Side-chain substitutions in a nanobody against an anti-sigma factor antagonist

The target was an anti-sigma factor antagonist from Actinoplanes aureus, possibly one domain of the full protein: MPAGIGATAIATVTEDRSDVAVLHLRGELDADTAPQLQATLSQLLERPVPRIVVDLTALKFCDSVGLSALITSRQVILARGGWLRLAGANPFLAALLDTVGLSTYFPTFPSVAAALDA

The starting binder was a nanobody (VHH): QVQLQESGGGLVQPGGSLRLSCAASGTLASILVLGWYRQAPGKERELVASILRSGITDYAESVEGRFTISRDNVKNTLYLQMNSLKPEDTAMYYCRDKVRKSWGQGTQVTVSS

Residues are numbered sequentially along each chain, not by an antibody scheme. All structures and binding effects described here were computed, not measured.

The site combined a hydrophobic helical face, made of the target's Phe92, Ala95, Leu96 and Thr99, with loops carrying Phe61 and several polar residues. From the binder's CDR2, Ser50, Leu52, Ile56 and Asp58 gathered around Phe92, while Leu32 and Val33 of CDR1 lay against Thr99 and Phe61, respectively. The binder's Tyr37 and Lys98 engaged the target's Glu28, and its Lys101 paired with the target's Asp63. Each mutant was built on the running best, initially this starting design, and compared with it.

The binder with L52V was predicted to underperform the running best by a wide margin. Leu52 had rested against the target's Phe92, Ala95 and Leu96, and with valine no reliable binding pose emerged. Valine is also hydrophobic, but it is shorter and branches close to the backbone, so it probably could not reach across this patch.

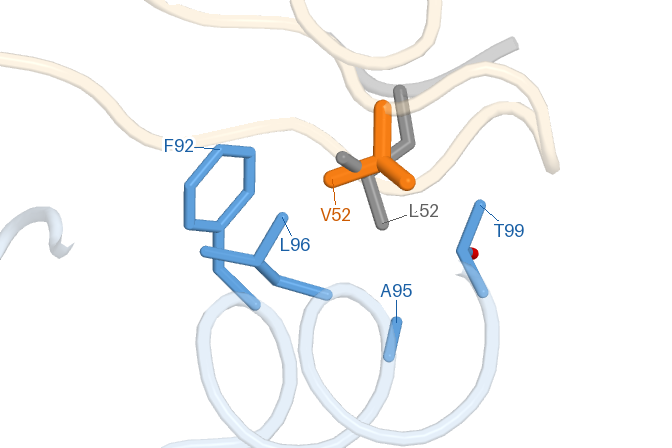
L52V is shown beside the target's Phe92, Ala95, Leu96 and Thr99, with the old side chain in gray, the new one in orange and target residues in blue. Only one of the repeated predictions is pictured each time, with dashes for its possible hydrogen bonds; only those that persist from model to model count as bonds in the text.

When K98F was tried in CDR3, modelled binding dropped sharply. Lys98 had formed a salt bridge with the target's Glu28 while lying against Phe61, and the mutant could not be placed with confidence. Phenylalanine might suit an aromatic neighbor, but it offers nothing to a carboxylate, so the missing charge was a likely cause.

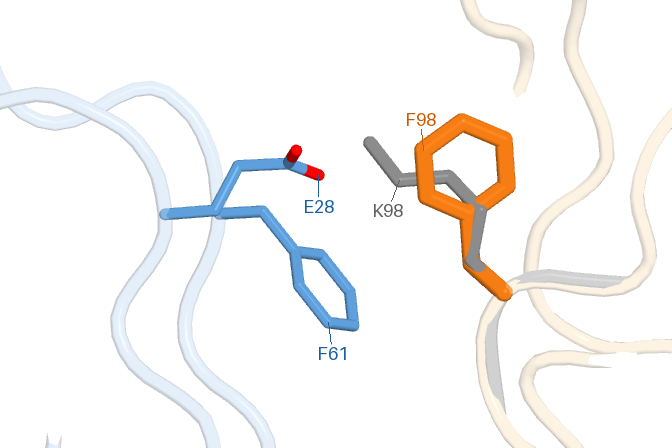
K98F is laid onto the earlier design's pose, near the target's Glu28 and Phe61.

With S50E engineered into the binder, the target was expected to find it a much looser partner. Ser50 had sat against the target's Phe92, and the glutamate mutant had no dependable pose. Burying a negative charge beside an aromatic ring would plausibly cost hydration with little in return.

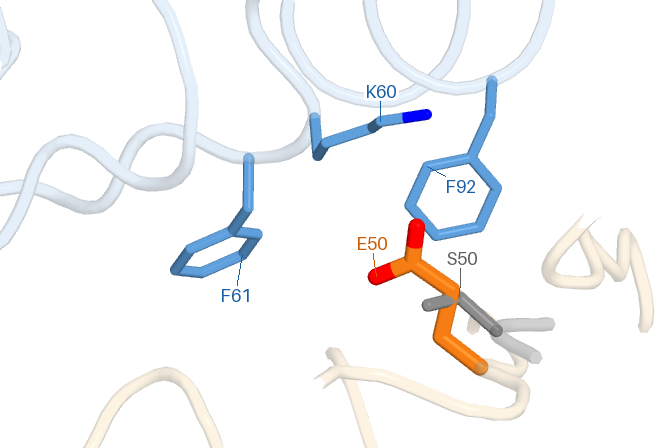
S50E is shown with the target's Lys60, Phe61 and Phe92.

Predicted binding under T57G was improved, and this mutant became the running best. CDR2 position 57 only grazed the target's Phe92, whether as threonine or glycine, but the binder's framework residue Leu47 gained a contact with the target's Glu28. Glycine may have let the backbone settle differently, although the local contacts did not explain the gain.

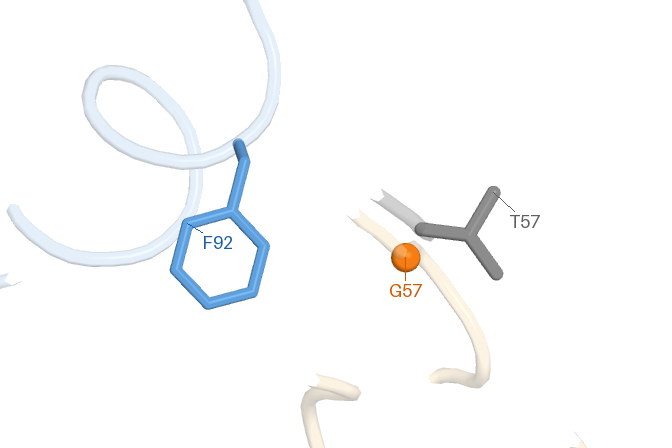
T57G is shown near the target's Phe92.

Here L52M lowered predicted binding greatly. Methionine touched the same target residues as leucine had: Phe92, Ala95 and Leu96. Elsewhere, the binder's Lys101 switched its salt bridge from the target's Asp63 to Asp32. Neither observation clearly accounted for so large a loss.

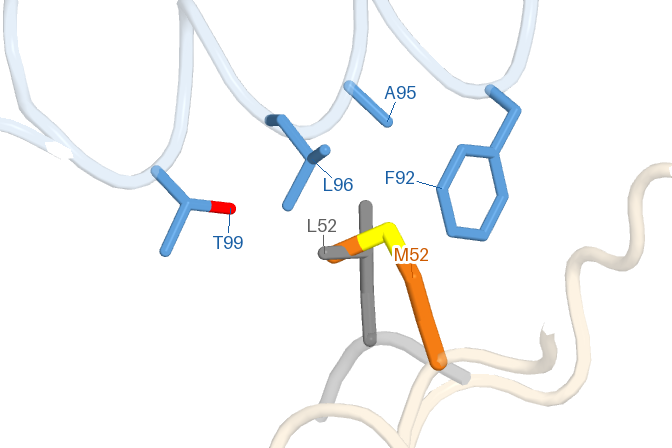
L52M is shown with the target's Phe92, Ala95, Leu96 and Thr99.

The binder with S50G fell far short of the running best in the prediction. Glycine removed the small side chain that had met the target's Phe92, and no trustworthy pose remained. It may have left a gap beside the ring or made this stretch of CDR2 too flexible.

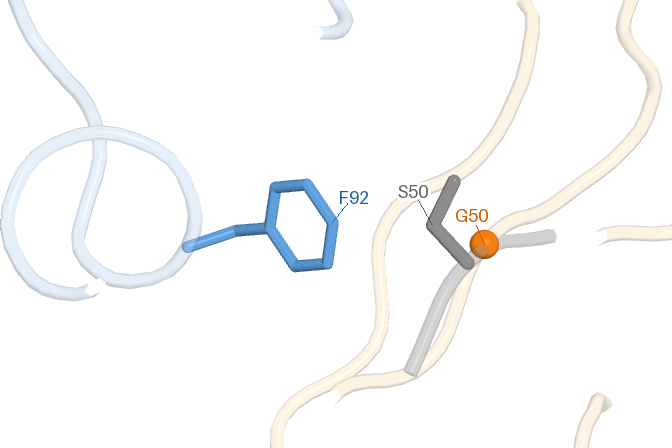
S50G is shown beside the target's Phe92.

The pair L52F/R96F was tried next, and computed binding dropped steeply. Leu52 had covered the helical patch, whereas Arg96 of CDR3 had only brushed the target's Asp30. The mutant's pose was uncertain. A rigid ring at 52 could have crowded the helix, and losing arginine could have weakened attraction to the acidic loop, but the two effects could not be separated.

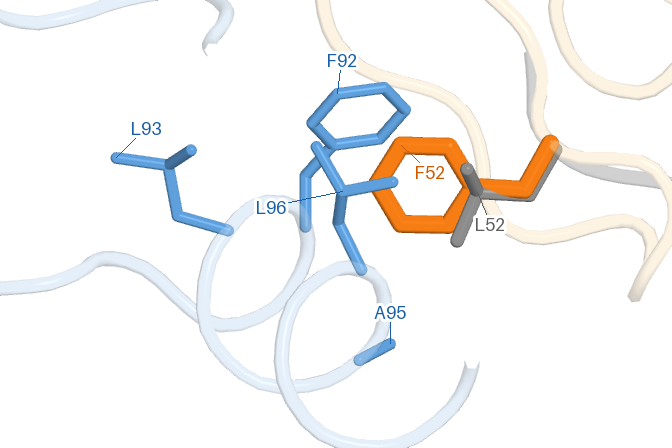
L52F is laid onto the earlier design's pose, near the target's Phe92, Leu93, Ala95 and Leu96.

Given K98L/K101R, the binder was predicted to be a far looser partner for the target. The two lysines had paired with the target's Glu28 and Asp63, respectively, and the mutant found no convincing pose. Arginine keeps a positive charge and leucine does not, which made K98L the more natural suspect, though this mutant alone could not settle the matter.

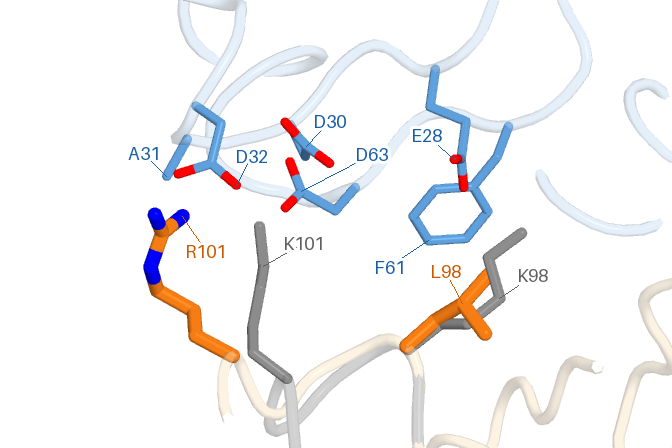
K98L/K101R is laid onto the earlier design's pose, near the target's Glu28, Asp30, Asp32, Phe61 and Asp63.

Binding under S50L was improved in the model, and the substitution joined T57G in the running best. Serine had touched only the target's Phe92, whereas leucine reached both Phe92 and Phe61. Read alongside the glutamate and glycine mutants, this suggested a space between the two rings that was best filled by a nonpolar side chain of some size.

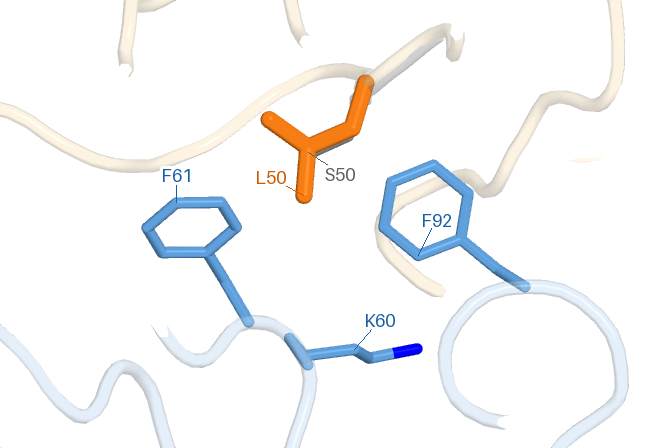
S50L is shown with the target's Lys60, Phe61 and Phe92.

Here Y59F kept predicted binding about steady, and it was not carried forward. This CDR2 residue hydrogen-bonded to the target's Lys60 through its own backbone, both before and after. A main-chain bond does not need the tyrosine hydroxyl, which probably explained why removing it mattered so little.

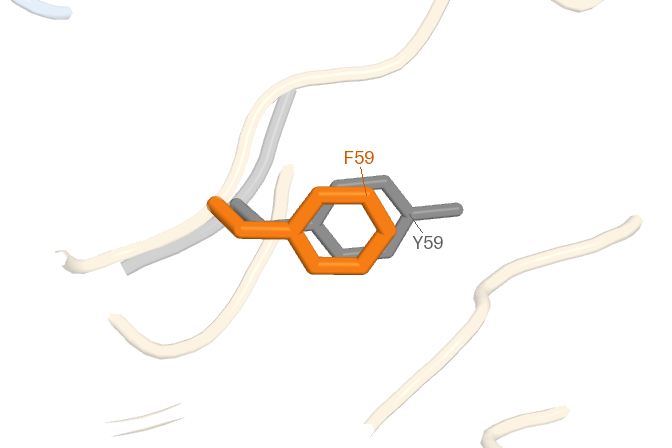
Y59F is shown with no target residue close enough to be drawn.

The binder with D58M was computed to bind far more weakly than the running best. Asp58 had made a salt bridge with the target's Lys60, hydrogen-bonded to Asn90 and leaned on Phe92. With methionine, no pose could be assigned reliably. Its long, nonpolar side chain could presumably replace neither polar interaction.

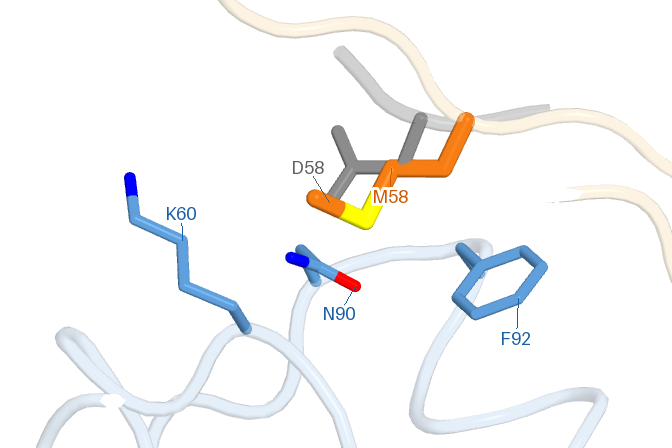
D58M is shown with the target's Lys60, Asn90 and Phe92.

When I51A was tried, binding dropped, according to the model. Isoleucine and alanine alike had only marginal contact with the target's Phe92, so the interface gave no direct explanation. This residue usually points into a nanobody's core, and shrinking it may have weakened the support beneath CDR2.

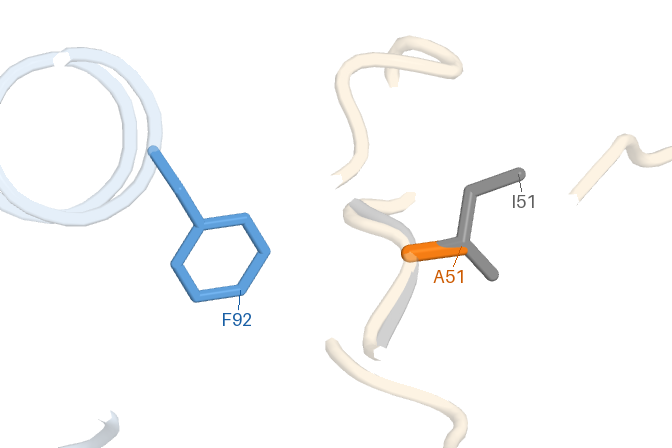
I51A is shown near the target's Phe92.

With D58N/K101R built in, the target was predicted to find the binder a tighter partner, and both substitutions entered the running best. Asn58 kept the hydrogen bond to the target's Asn90 and the contact with Phe92, while exchanging the salt bridge to Lys60 for a hydrogen bond to that residue's backbone. Arg101 paired with the target's Asp32, where lysine had paired with Asp63. Neither substitution was tested alone, so the gain belonged to the pair. Set against D58M, however, it suggested that position 58 needed hydrogen bonding more than a negative charge.

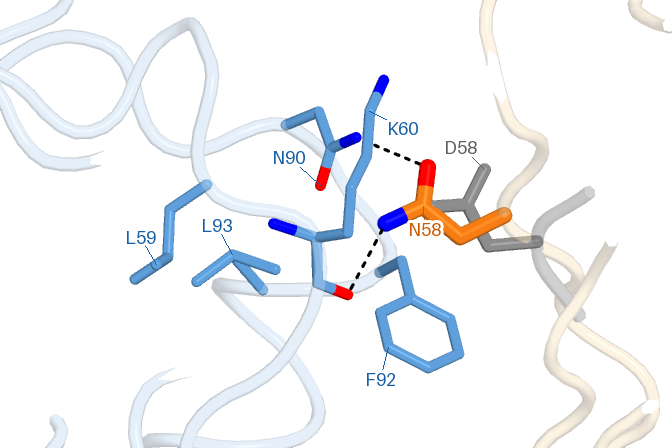
D58N is shown with the target's Leu59, Lys60, Asn90, Phe92 and Leu93.

Predicted binding under K98L alone was severely impaired. By this stage Lys98 bridged to both Glu28 and Asp30 of the target, as well as resting on Phe61, and leucine again left no credible pose. Because Arg101 was present with or without the substitution, this loss could be assigned to position 98. As with K98F, hydrophobic bulk apparently could not stand in for the charge.

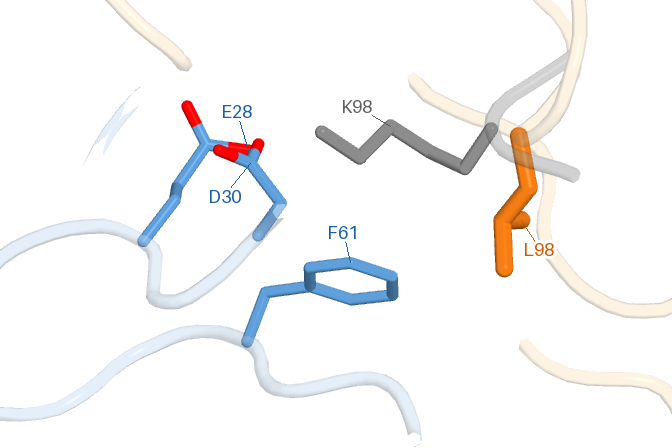
K98L is laid onto the earlier design's pose, near the target's Glu28, Asp30 and Phe61.

Here L52M, repeated on the newer running best, kept modelled binding roughly steady and was not retained. Leucine now touched the target's Phe92 and Leu96, and methionine added Ala95 without evident benefit. The same substitution had been very costly before S50L and D58N/K101R were present, so its effect seemed to depend on the rest of the binder.

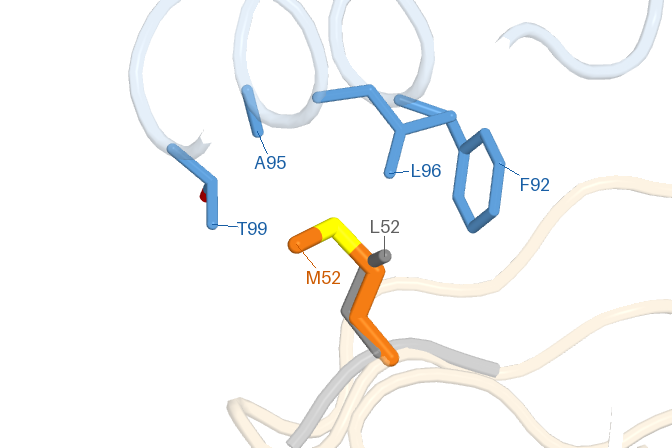
L52M is shown with the target's Phe92, Ala95, Leu96 and Thr99.

The binder with A29S roughly matched the running best in predicted binding, so alanine stayed. Neither residue made lasting contact with the target from this CDR1 position, and the added hydroxyl apparently had no partner there.

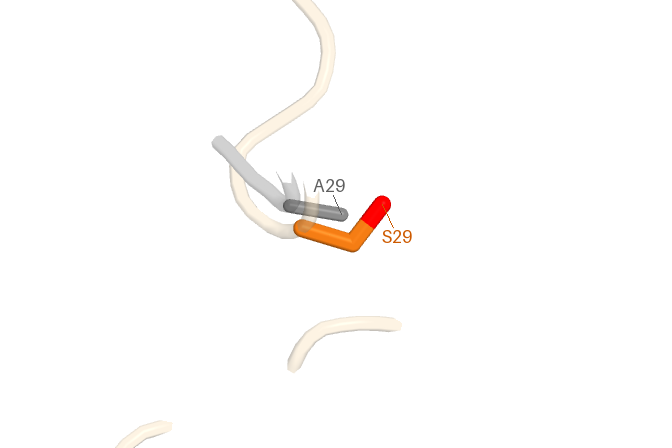
A29S is shown with no target residue near enough to be drawn.

When L32Y was tried, computed binding held about steady, and the running best was unchanged. Leu32 had lain against the target's Thr99, while tyrosine made no persistent contact. Losing that contact at little cost suggested that it was peripheral.

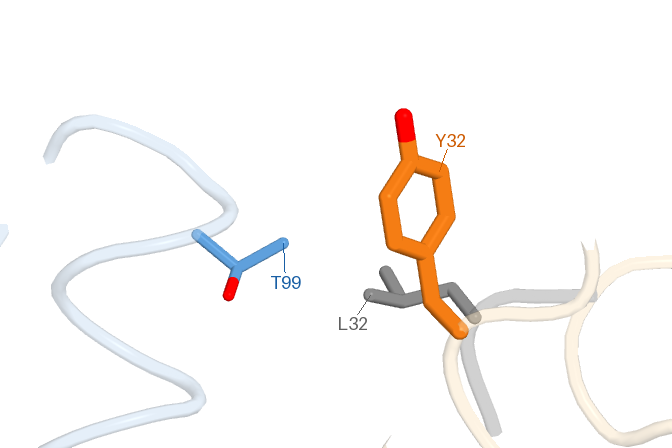
L32Y is shown beside the target's Thr99.

The overall best design carried S50L/T57G/D58N/K101R and was predicted to bind far better than the starting nanobody, with a confidently modelled interface: QVQLQESGGGLVQPGGSLRLSCAASGTLASILVLGWYRQAPGKERELVALILRSGIGNYAESVEGRFTISRDNVKNTLYLQMNSLKPEDTAMYYCRDKVRRSWGQGTQVTVSS

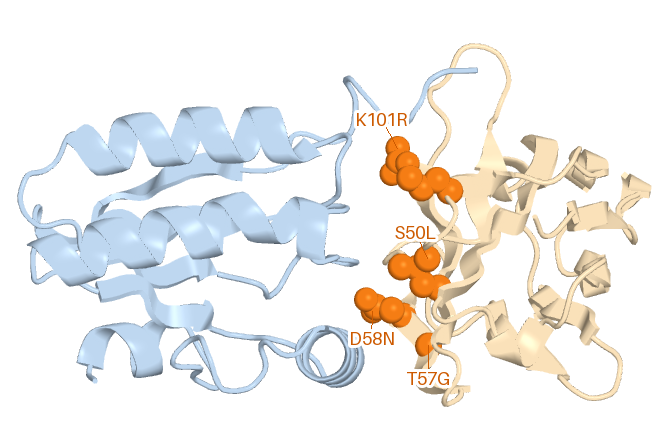
The whole final complex is shown with the target in pale blue, the binder in pale orange and the side chains that differ from the start as orange spheres.

The predictions favored a binder that covered the target's Phe61, Phe92 and Leu96 with fitted aliphatic side chains. Leucine at binder position 50 spanned the two rings, and leucine at 52 lay on the helix, assisted by Val33 on Phe61 and Ile56 on Phe92. Behind these contacts, the models preferred isoleucine to alanine at 51 and glycine to threonine at 57.

Around that center, they favored polar partners. Lys98 met the target's Glu28 and Asp30, and a small hydrogen-bonding residue at 58 met Asn90 and Lys60, with Asn58 and Arg101 doing best as a pair. In the final model, the binder's Tyr37 and Leu47 also contacted Glu28, while its Leu47, Glu61 and Tyr59 backbone engaged Lys60. The substitutions tried at 29, 32 and 59 made little predicted difference.

The predictions argued against hydrophobic replacements for Lys98, methionine at 58, glutamate or glycine at 50, and valine at 52. Methionine at 52 was at best neutral, and phenylalanine there remained suspect, having been tried only together with R96F.